The target is the KH-like domain of the GTPase Der from Nautilia profundicola: KRIPTATLNKWIEEATIRHHLPTDIGGKEVKIFYATQYKTKPPTIALIMNRNKLHFSYRRYLVNFLRKKEDFEGTPIIFVARKKG

The starting binder is a 123-residue nanobody: EVQLVESGGGLVQAGGSLRLFCAASGFTSNDGLFAWLRQAPGKRREWVATITYGGKADYADSVKDRFTISRDNAKNTVSLQMNSLKPEDTAIYFCARTAIEYRGGVIELNIYWGQGTQVTVSS

The predicted pose of the binder on its target:
């Protein structure tokens, strides 16, 4: 199952405004610029960020948040963090 | 150029009511999501309520049934009606809004914040 990019980004907006991403060890802000789903088996979402890694607790939060919108029949949801630029 | 300006904070006795307002300006799209968050002394900022462009509202459990978020899309404003206030509601309340922006052909999700308005609930 594929979620349209516009819909996915509206869900990411909601998730991030409710719960701010933790800063990294250096105290620098971590930001998601954009999200897109590029695989369906398993559902795989690229997060375009100012870092190439997503804190594992925030990943859990995002998985839980998205399952409330779309369960993907219980299959694992994969996030891939990609640094912009 | 983008601004969020909160107003309506103040001192109120427990059991009382306040209405907060937030005026947004400088946004290039009208479909942003508005939120209210609050930060009590010594605590982390916590989410209070969100409202979509279409008017769908969600609330944190601690304020559900006491607070009501609403928005005026024509004026690009959001408000928070706070009833049955408790001392535990004492905090700085922040307005926030999302925007999806284009910069050199690249899409970017941004969240903008106001300066905050103090709400103090005395017992």
């Amino acid at each position: 199952k594929r979620i349209p990019t516009a819909t996915l980004n509206k869900w990411i907006e909601e998730a991030t405004i409710r719960h701010h991403l933790p800063t990294d060890i250096g105290g620098k802000e971590v930001k998601i610029f954009y999200a897109t789903q590029y695989k369906t088996k398993p559902p795989t979402i690229a997060l375009i960020m100012n870092r190439n890694k997503l804190h594992f607790s925030y990943r859990r939060y995002l998985v839980n948040f998205l399952r409330k919108k779309e369960d993907f029949e219980g299959t694992p949801i994969i996030f891939v963090a990609r640094k912009k630029g | 150029e983008v601004q969020l300006v909160e107003s309506g904070g103040g001192l109120v006795q427990a059991g009382g009511s306040l209405r907060l307002f937030c005026a947004a300006s400088g946004f290039t799209s009208n479909d942003g999501l508005f939120a209210w968050l609050r930060q009590a002394p010594g605590k982390r900022r916590e989410w209070v309520a969100t409202i979509t462009y279409g008017g769908k509202a969600d609330y944190a459990d601690s304020v559900k049934d006491r607070f009501t978020i609403s928005r005026d899309n024509a004026k690009n404003t959001v408000s928070l009606q706070m009833n049955s206030l408790k001392p535990e509601d004492t905090a700085i309340y922040f307005c926030a809004r999302t925007a999806i922006e284009y910069r050199g052909g690249v899409i970017e999700l941004n969240i903008y914040w106001g300066q905050g308005t103090q709400v103090t609930v005395s017992s």

Residues are numbered sequentially along each chain, with no antibody numbering scheme. Every structure and binding outcome described here is computed, not measured.

The site combines a helical face of the target, including E13, E14, T16, I17 and R18, with a loop and strand running from K31 to Y34. The nanobody gathers L33 and A35 from CDR1 and A96, T98 and I111 from CDR3 around target I17, while its framework residues W47 and D58 meet target R18. Further along CDR3, L109 pairs its backbone with that of target F33, and its neighbours reach the target lysines K31 and K84. Each mutant is compared with its parent, the best design up to that point.

What does N110D do in CDR3? Predicted affinity stays about the same, and the parent is kept. The asparagine hydrogen-bonds to target K31, and aspartate turns that contact into a salt bridge. A charge pair can look like an upgrade, but charged groups are also costly to pull away from water, and the effects may cancel here.

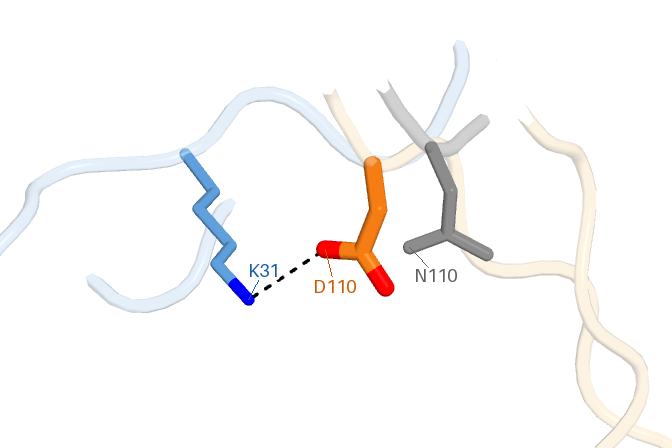
N110D beside target K31, with the old side chain in gray, the new one in orange and target residues in blue. Throughout, dashed lines are the polar contacts of just the one model drawn; the text counts only contacts that most of the models share.

How does T98N, earlier in the same loop, fare? Computed binding goes down sharply. In the parent, T98 hydrogen-bonds to target E13 and rests against both E13 and I17, whereas the mutant cannot be placed on the target with confidence. Asparagine can form hydrogen bonds too, but its longer amide probably has the wrong shape for this spot.

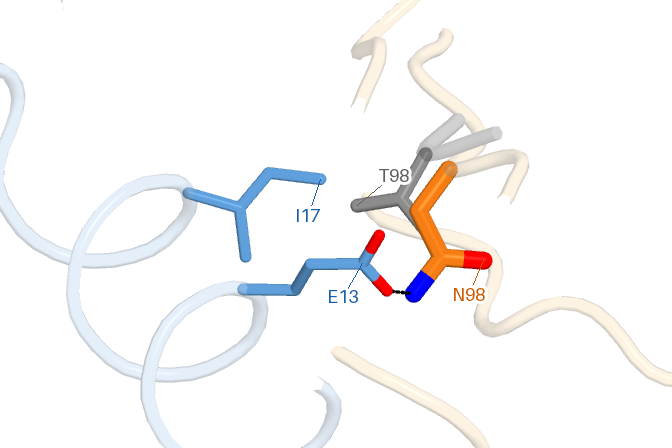
T98N with target E13 and I17.

What about I100M, which trades a branched CDR3 side chain for a flexible one? This mutant is predicted to bind more tightly and becomes the parent. The isoleucine only grazes target E13, and the methionine has no consistent partner on the target in this model, so the contacts do not explain the gain.

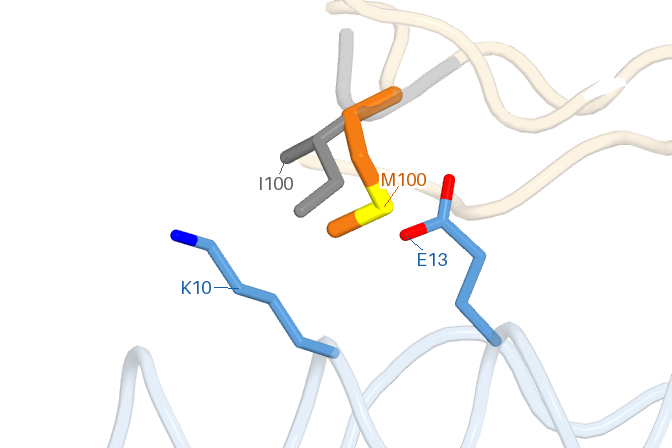
I100M with target K10 and E13.

What happens when L33R puts a positive charge into CDR1? Predicted affinity is lower. Binder L33 lies against target E13 and E14, and arginine keeps that packing while forming salt bridges with both. Elsewhere, binder V106 loses touch with target K84. The charges are complementary, so the likely difficulty is fitting such a long side chain without disturbing the rest of the interface.

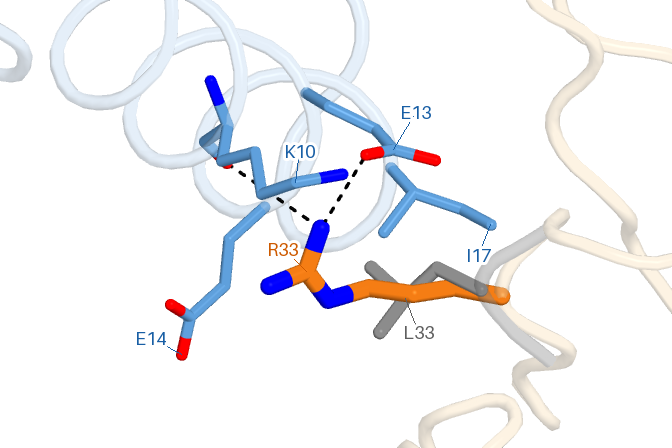
L33R among target K10, E13, E14 and I17.

Does T98V, a swap between side chains of similar shape, change anything? The modelled interface deteriorates badly, leaving no reliable binding arrangement. Valine has a methyl where threonine has a hydroxyl. It could in principle still lean on target I17, but it cannot donate a hydrogen bond to target E13, which suggests that the hydroxyl matters a great deal.

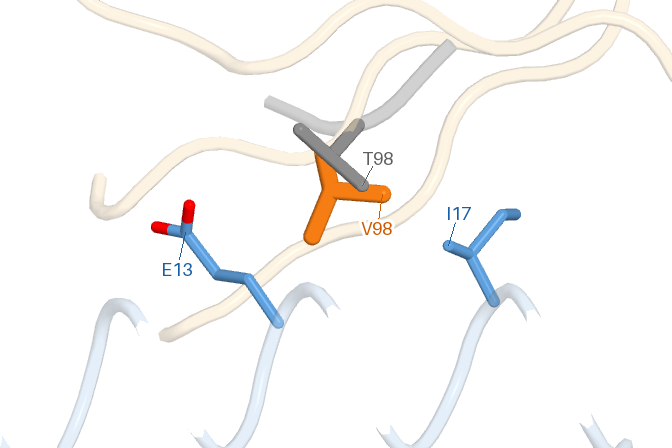
T98V beside target E13 and I17.

What comes of A35F in CDR1? The mutant is predicted to bind far more weakly. The alanine's methyl group sits against target I17, and with phenylalanine the nanobody has no well-defined position on the target. Where a side chain as short as alanine already reaches its partner, there is probably no room for a ring.

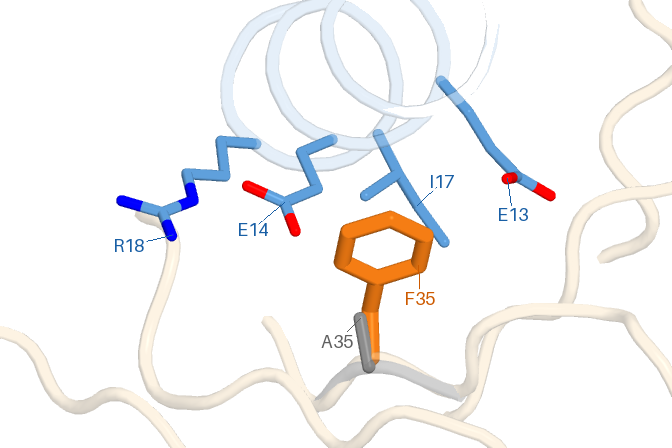
A35F laid onto the parent's pose, with target E13, E14, I17 and R18.

And A96I, at the base of CDR3? It is predicted to diminish binding severely. Binder A96 also touches target I17, and the mutant again lacks a convincing docked structure. Isoleucine suits a hydrophobic partner chemically, but its branched bulk may keep the target helix from settling against the nanobody.

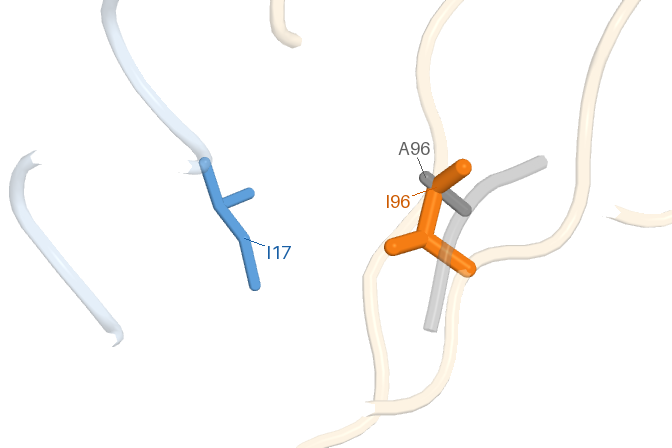
A96I next to target I17.

How does the design respond to T98D? Predicted affinity is far lower. Threonine's hydrogen bond to target E13 and its packing against I17 give way to a complex too uncertain to interpret. A plausible reason is that aspartate replaces a hydrogen-bond donor with a negative charge right beside the target's glutamate.

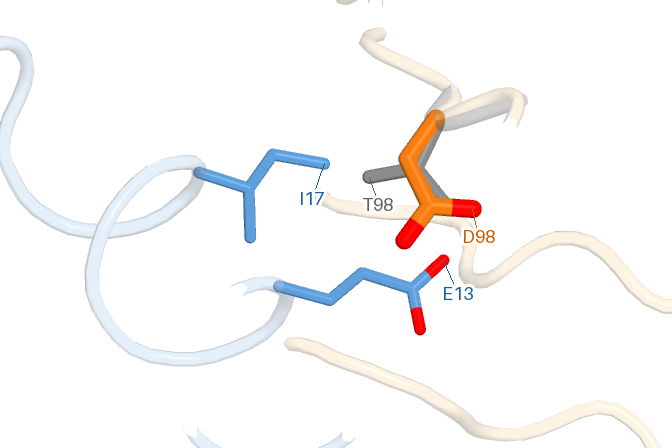
T98D laid onto the parent's pose, with target E13 and I17.

What do the neighbouring CDR3 mutations L109F+N110D do together? Computed binding goes down. Like leucine, binder F109 contacts target E13 and F33 and keeps the backbone hydrogen bond to F33, and it also reaches target I12 and I32. Binder D110 forms a salt bridge with target K31, while V106 comes away from target K84. Since N110D alone made little difference in the starting design, the ring is the likelier cause, perhaps because it shifts the loop. Touching more of the target need not mean fitting it better.

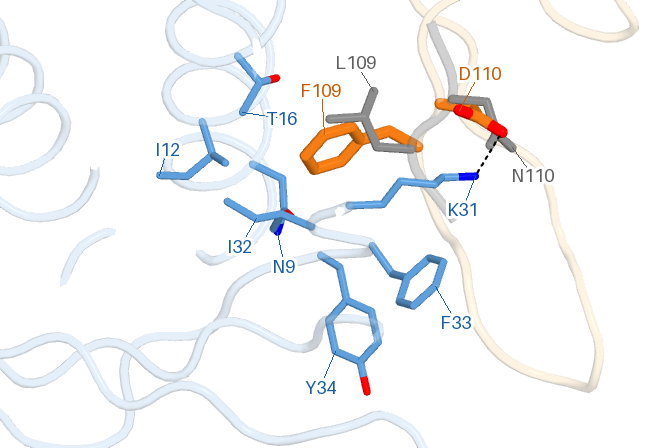
L109F+N110D with target N9, I12, T16, K31, I32, F33 and Y34.

What if L33F+R97Y places aromatic rings in CDR1 and CDR3? The modelled interface deteriorates greatly, and no trustworthy pose emerges. In the parent, L33 rests on target E13 and E14, while R97 just brushes target I17. Crowding near the helix or a change in how CDR3 is supported could be responsible, but the two mutations cannot be separated here.

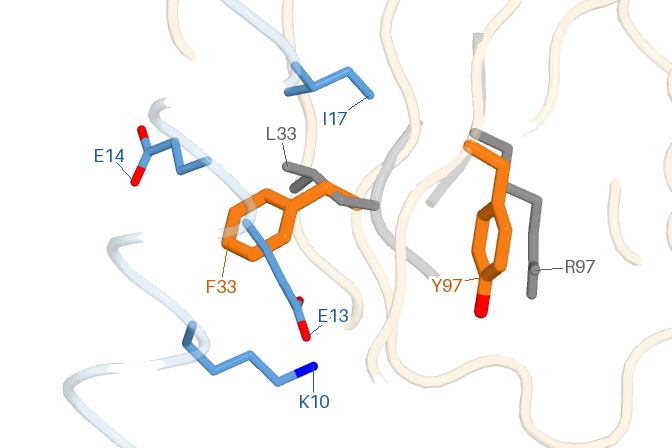
L33F+R97Y with target K10, E13, E14 and I17.

What is the effect of I107P in CDR3? It is predicted to boost binding, and it is carried forward alongside I100M. Isoleucine makes only glancing contact with target F33 and Y34, whereas proline settles against Y34. Next door, binder E108 gains a salt bridge with target K31. Proline often stacks well on aromatic rings, and its restricted backbone may also hold the loop in a suitable shape.

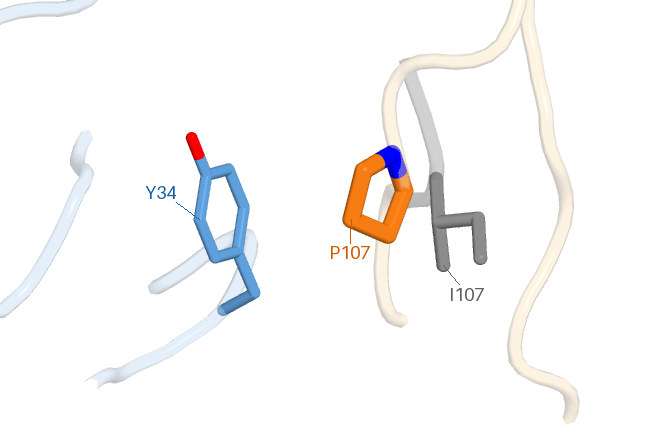
I107P beside target Y34.

How does T98S compare with this new parent? Computed binding is essentially unchanged, so threonine stays. Serine keeps the hydrogen bond and packing with target E13 but gives up target I17, which binder L33 now touches. Set beside the asparagine, valine and aspartate mutants, this suggests that position 98 needs a small side chain with a hydroxyl and can spare the methyl.

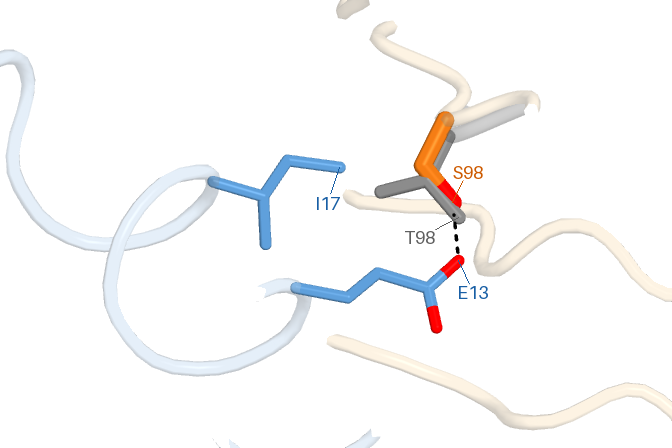
T98S with target E13 and I17.

What does a lysine in CDR3, V106K, bring? Predicted affinity hardly moves, and the mutation is not kept. Valine and lysine both lie against target K84, although the mutant loses the salt bridge between binder E108 and target K31. Neighbouring lysines might be expected to repel, but they may be able to touch along their carbon chains while their charged tips point apart.

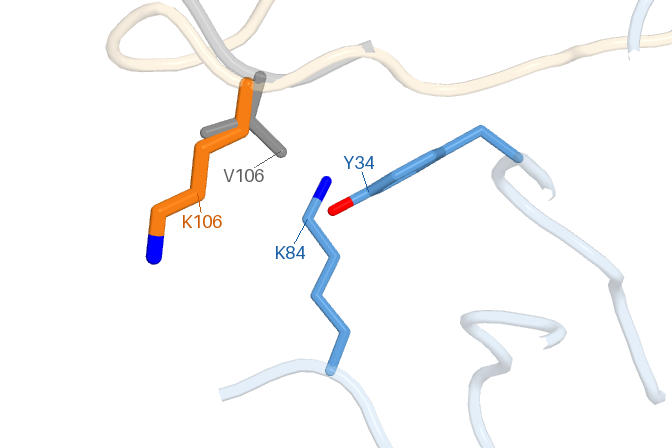
V106K with target Y34 and K84.

Where does the CDR3 pair T98H+L109P lead? This mutant is predicted to bind more weakly. Histidine still touches target E13 but loses the hydrogen bond to it and the contact with I17, which binder L33 picks up. Proline has no backbone NH to donate, and the backbone pairing with target F33 disappears, although P109 still leans on F33 and makes a backbone hydrogen bond to target K31. Binder V106, P107 and N110 also lose their respective contacts with target K84, Y34 and K31. Either mutation, or both, could account for the decline.

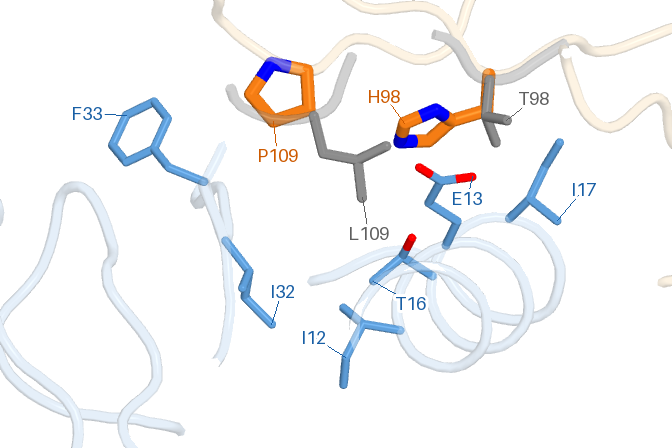
T98H+L109P with target I12, E13, T16, I17, I32 and F33.

What happens with S29D+L33V in CDR1? The modelled interface improves, and this mutant becomes the parent. Position 29 makes no lasting contact with the target as either serine or aspartate, and valine sits against target E14 just as leucine does. Binder T52 in CDR2 now reaches E14 too, while V106 loosens from target K84. The shorter valine may let the helix sit closer, and the aspartate may act through longer-range electrostatics, but neither mutation can be credited alone.

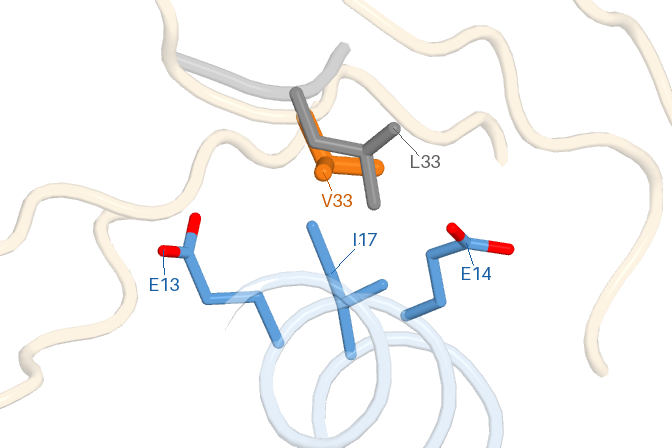
L33V with target E13, E14 and I17.

How does V33R play out in this background? Computed binding goes down steeply. Arginine keeps the contact with target E14, adds packing and a salt bridge with E13, and hydrogen-bonds to the backbone of target K10. Meanwhile, binder D31 loses its backbone hydrogen bond with K10 and binder T52 leaves E14. Even easing the like-charge pairing of binder K56 and target K69 does not compensate. As with L33R, arginine seems to make its own contacts at the expense of others.

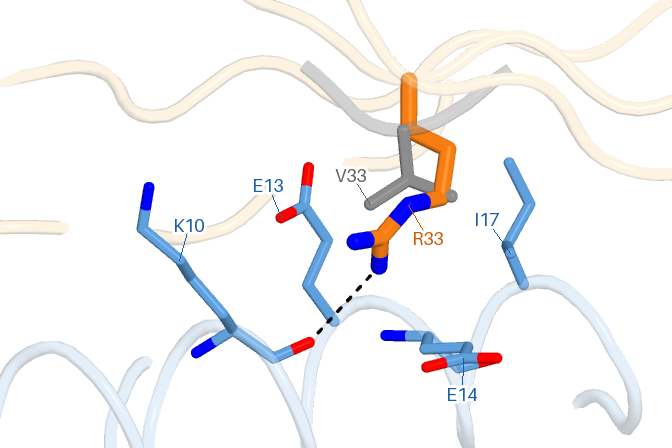
V33R among target K10, E13, E14 and I17.

What about V106P, directly before the proline at 107? The modelled interface is about as good as before, and the parent stands. Valine only skims target K84 in this parent, while proline rests on target Y34, and the salt bridge from binder E108 to target K31 is lost. These changes may offset each other, or both may simply matter little.

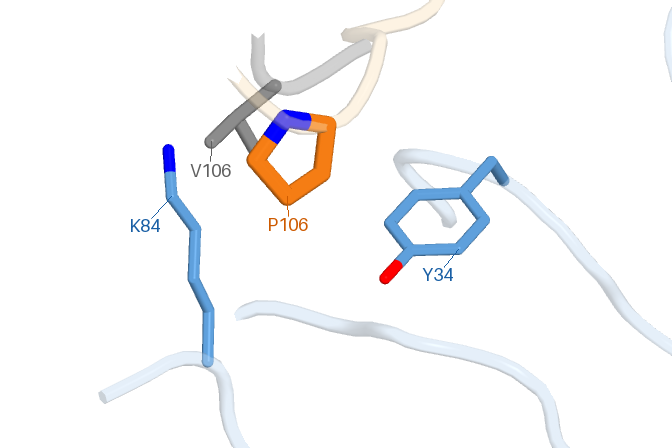
V106P with target Y34 and K84.

How does I111W, late in CDR3, turn out? Predicted affinity is much lower. Isoleucine covers target T16 and I17. Tryptophan retains both, adds a hydrogen bond to T16 and extends to target K31, so the contacts alone do not explain the drop. One possibility is that the large, rigid ring strains the fit between the target's helix and loop.

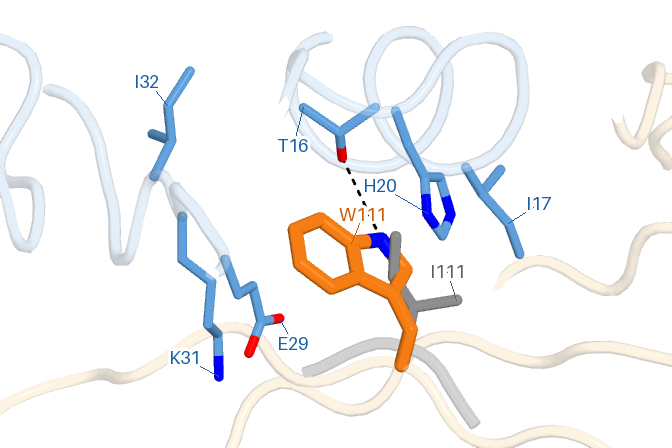
I111W with target T16, I17, H20, E29, K31 and I32.

The best design overall carries S29D+L33V+I100M+I107P. Its interface is confidently modelled, and it is predicted to bind far more tightly than the starting nanobody.

Its sequence is: EVQLVESGGGLVQAGGSLRLFCAASGFTDNDGVFAWLRQAPGKRREWVATITYGGKADYADSVKDRFTISRDNAKNTVSLQMNSLKPEDTAIYFCARTAMEYRGGVPELNIYWGQGTQVTVSS

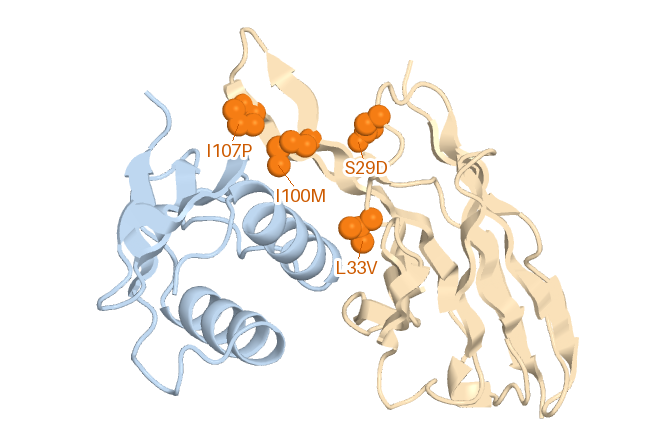
The whole final complex, with the target in pale blue, the binder in pale orange and the side chains that differ from the start as orange spheres.

So what does this target want from a binder? On the helix, the predictions favor a close fit around target I17, with alanines at binder positions 35 and 96 and isoleucine at 111. Beside them, position 98 does best with threonine or serine, whose hydroxyl can hydrogen-bond to target E13. A compact hydrophobic residue at binder position 33 joins T52 against target E14, while binder D31 pairs with target K10 and W47 covers target R18. Methionine is favored at 100 and touches target N9 in the final model, though the reason for its benefit is unclear.

Along the strand, the predictions favor proline at binder position 107 against target Y34, and leucine at 109 with its backbone paired to target F33. Binder E108 and either asparagine or aspartate at 110 meet the nearby target lysines, and position 106 is forgiving, accepting valine, lysine or proline.

The changes to avoid, by these predictions, are extra bulk at binder positions 35, 96, 111 and probably 109, arginine at 33, and loss of the hydroxyl at 98. At this site, a snug fit appears to do more for computed binding than an added salt bridge.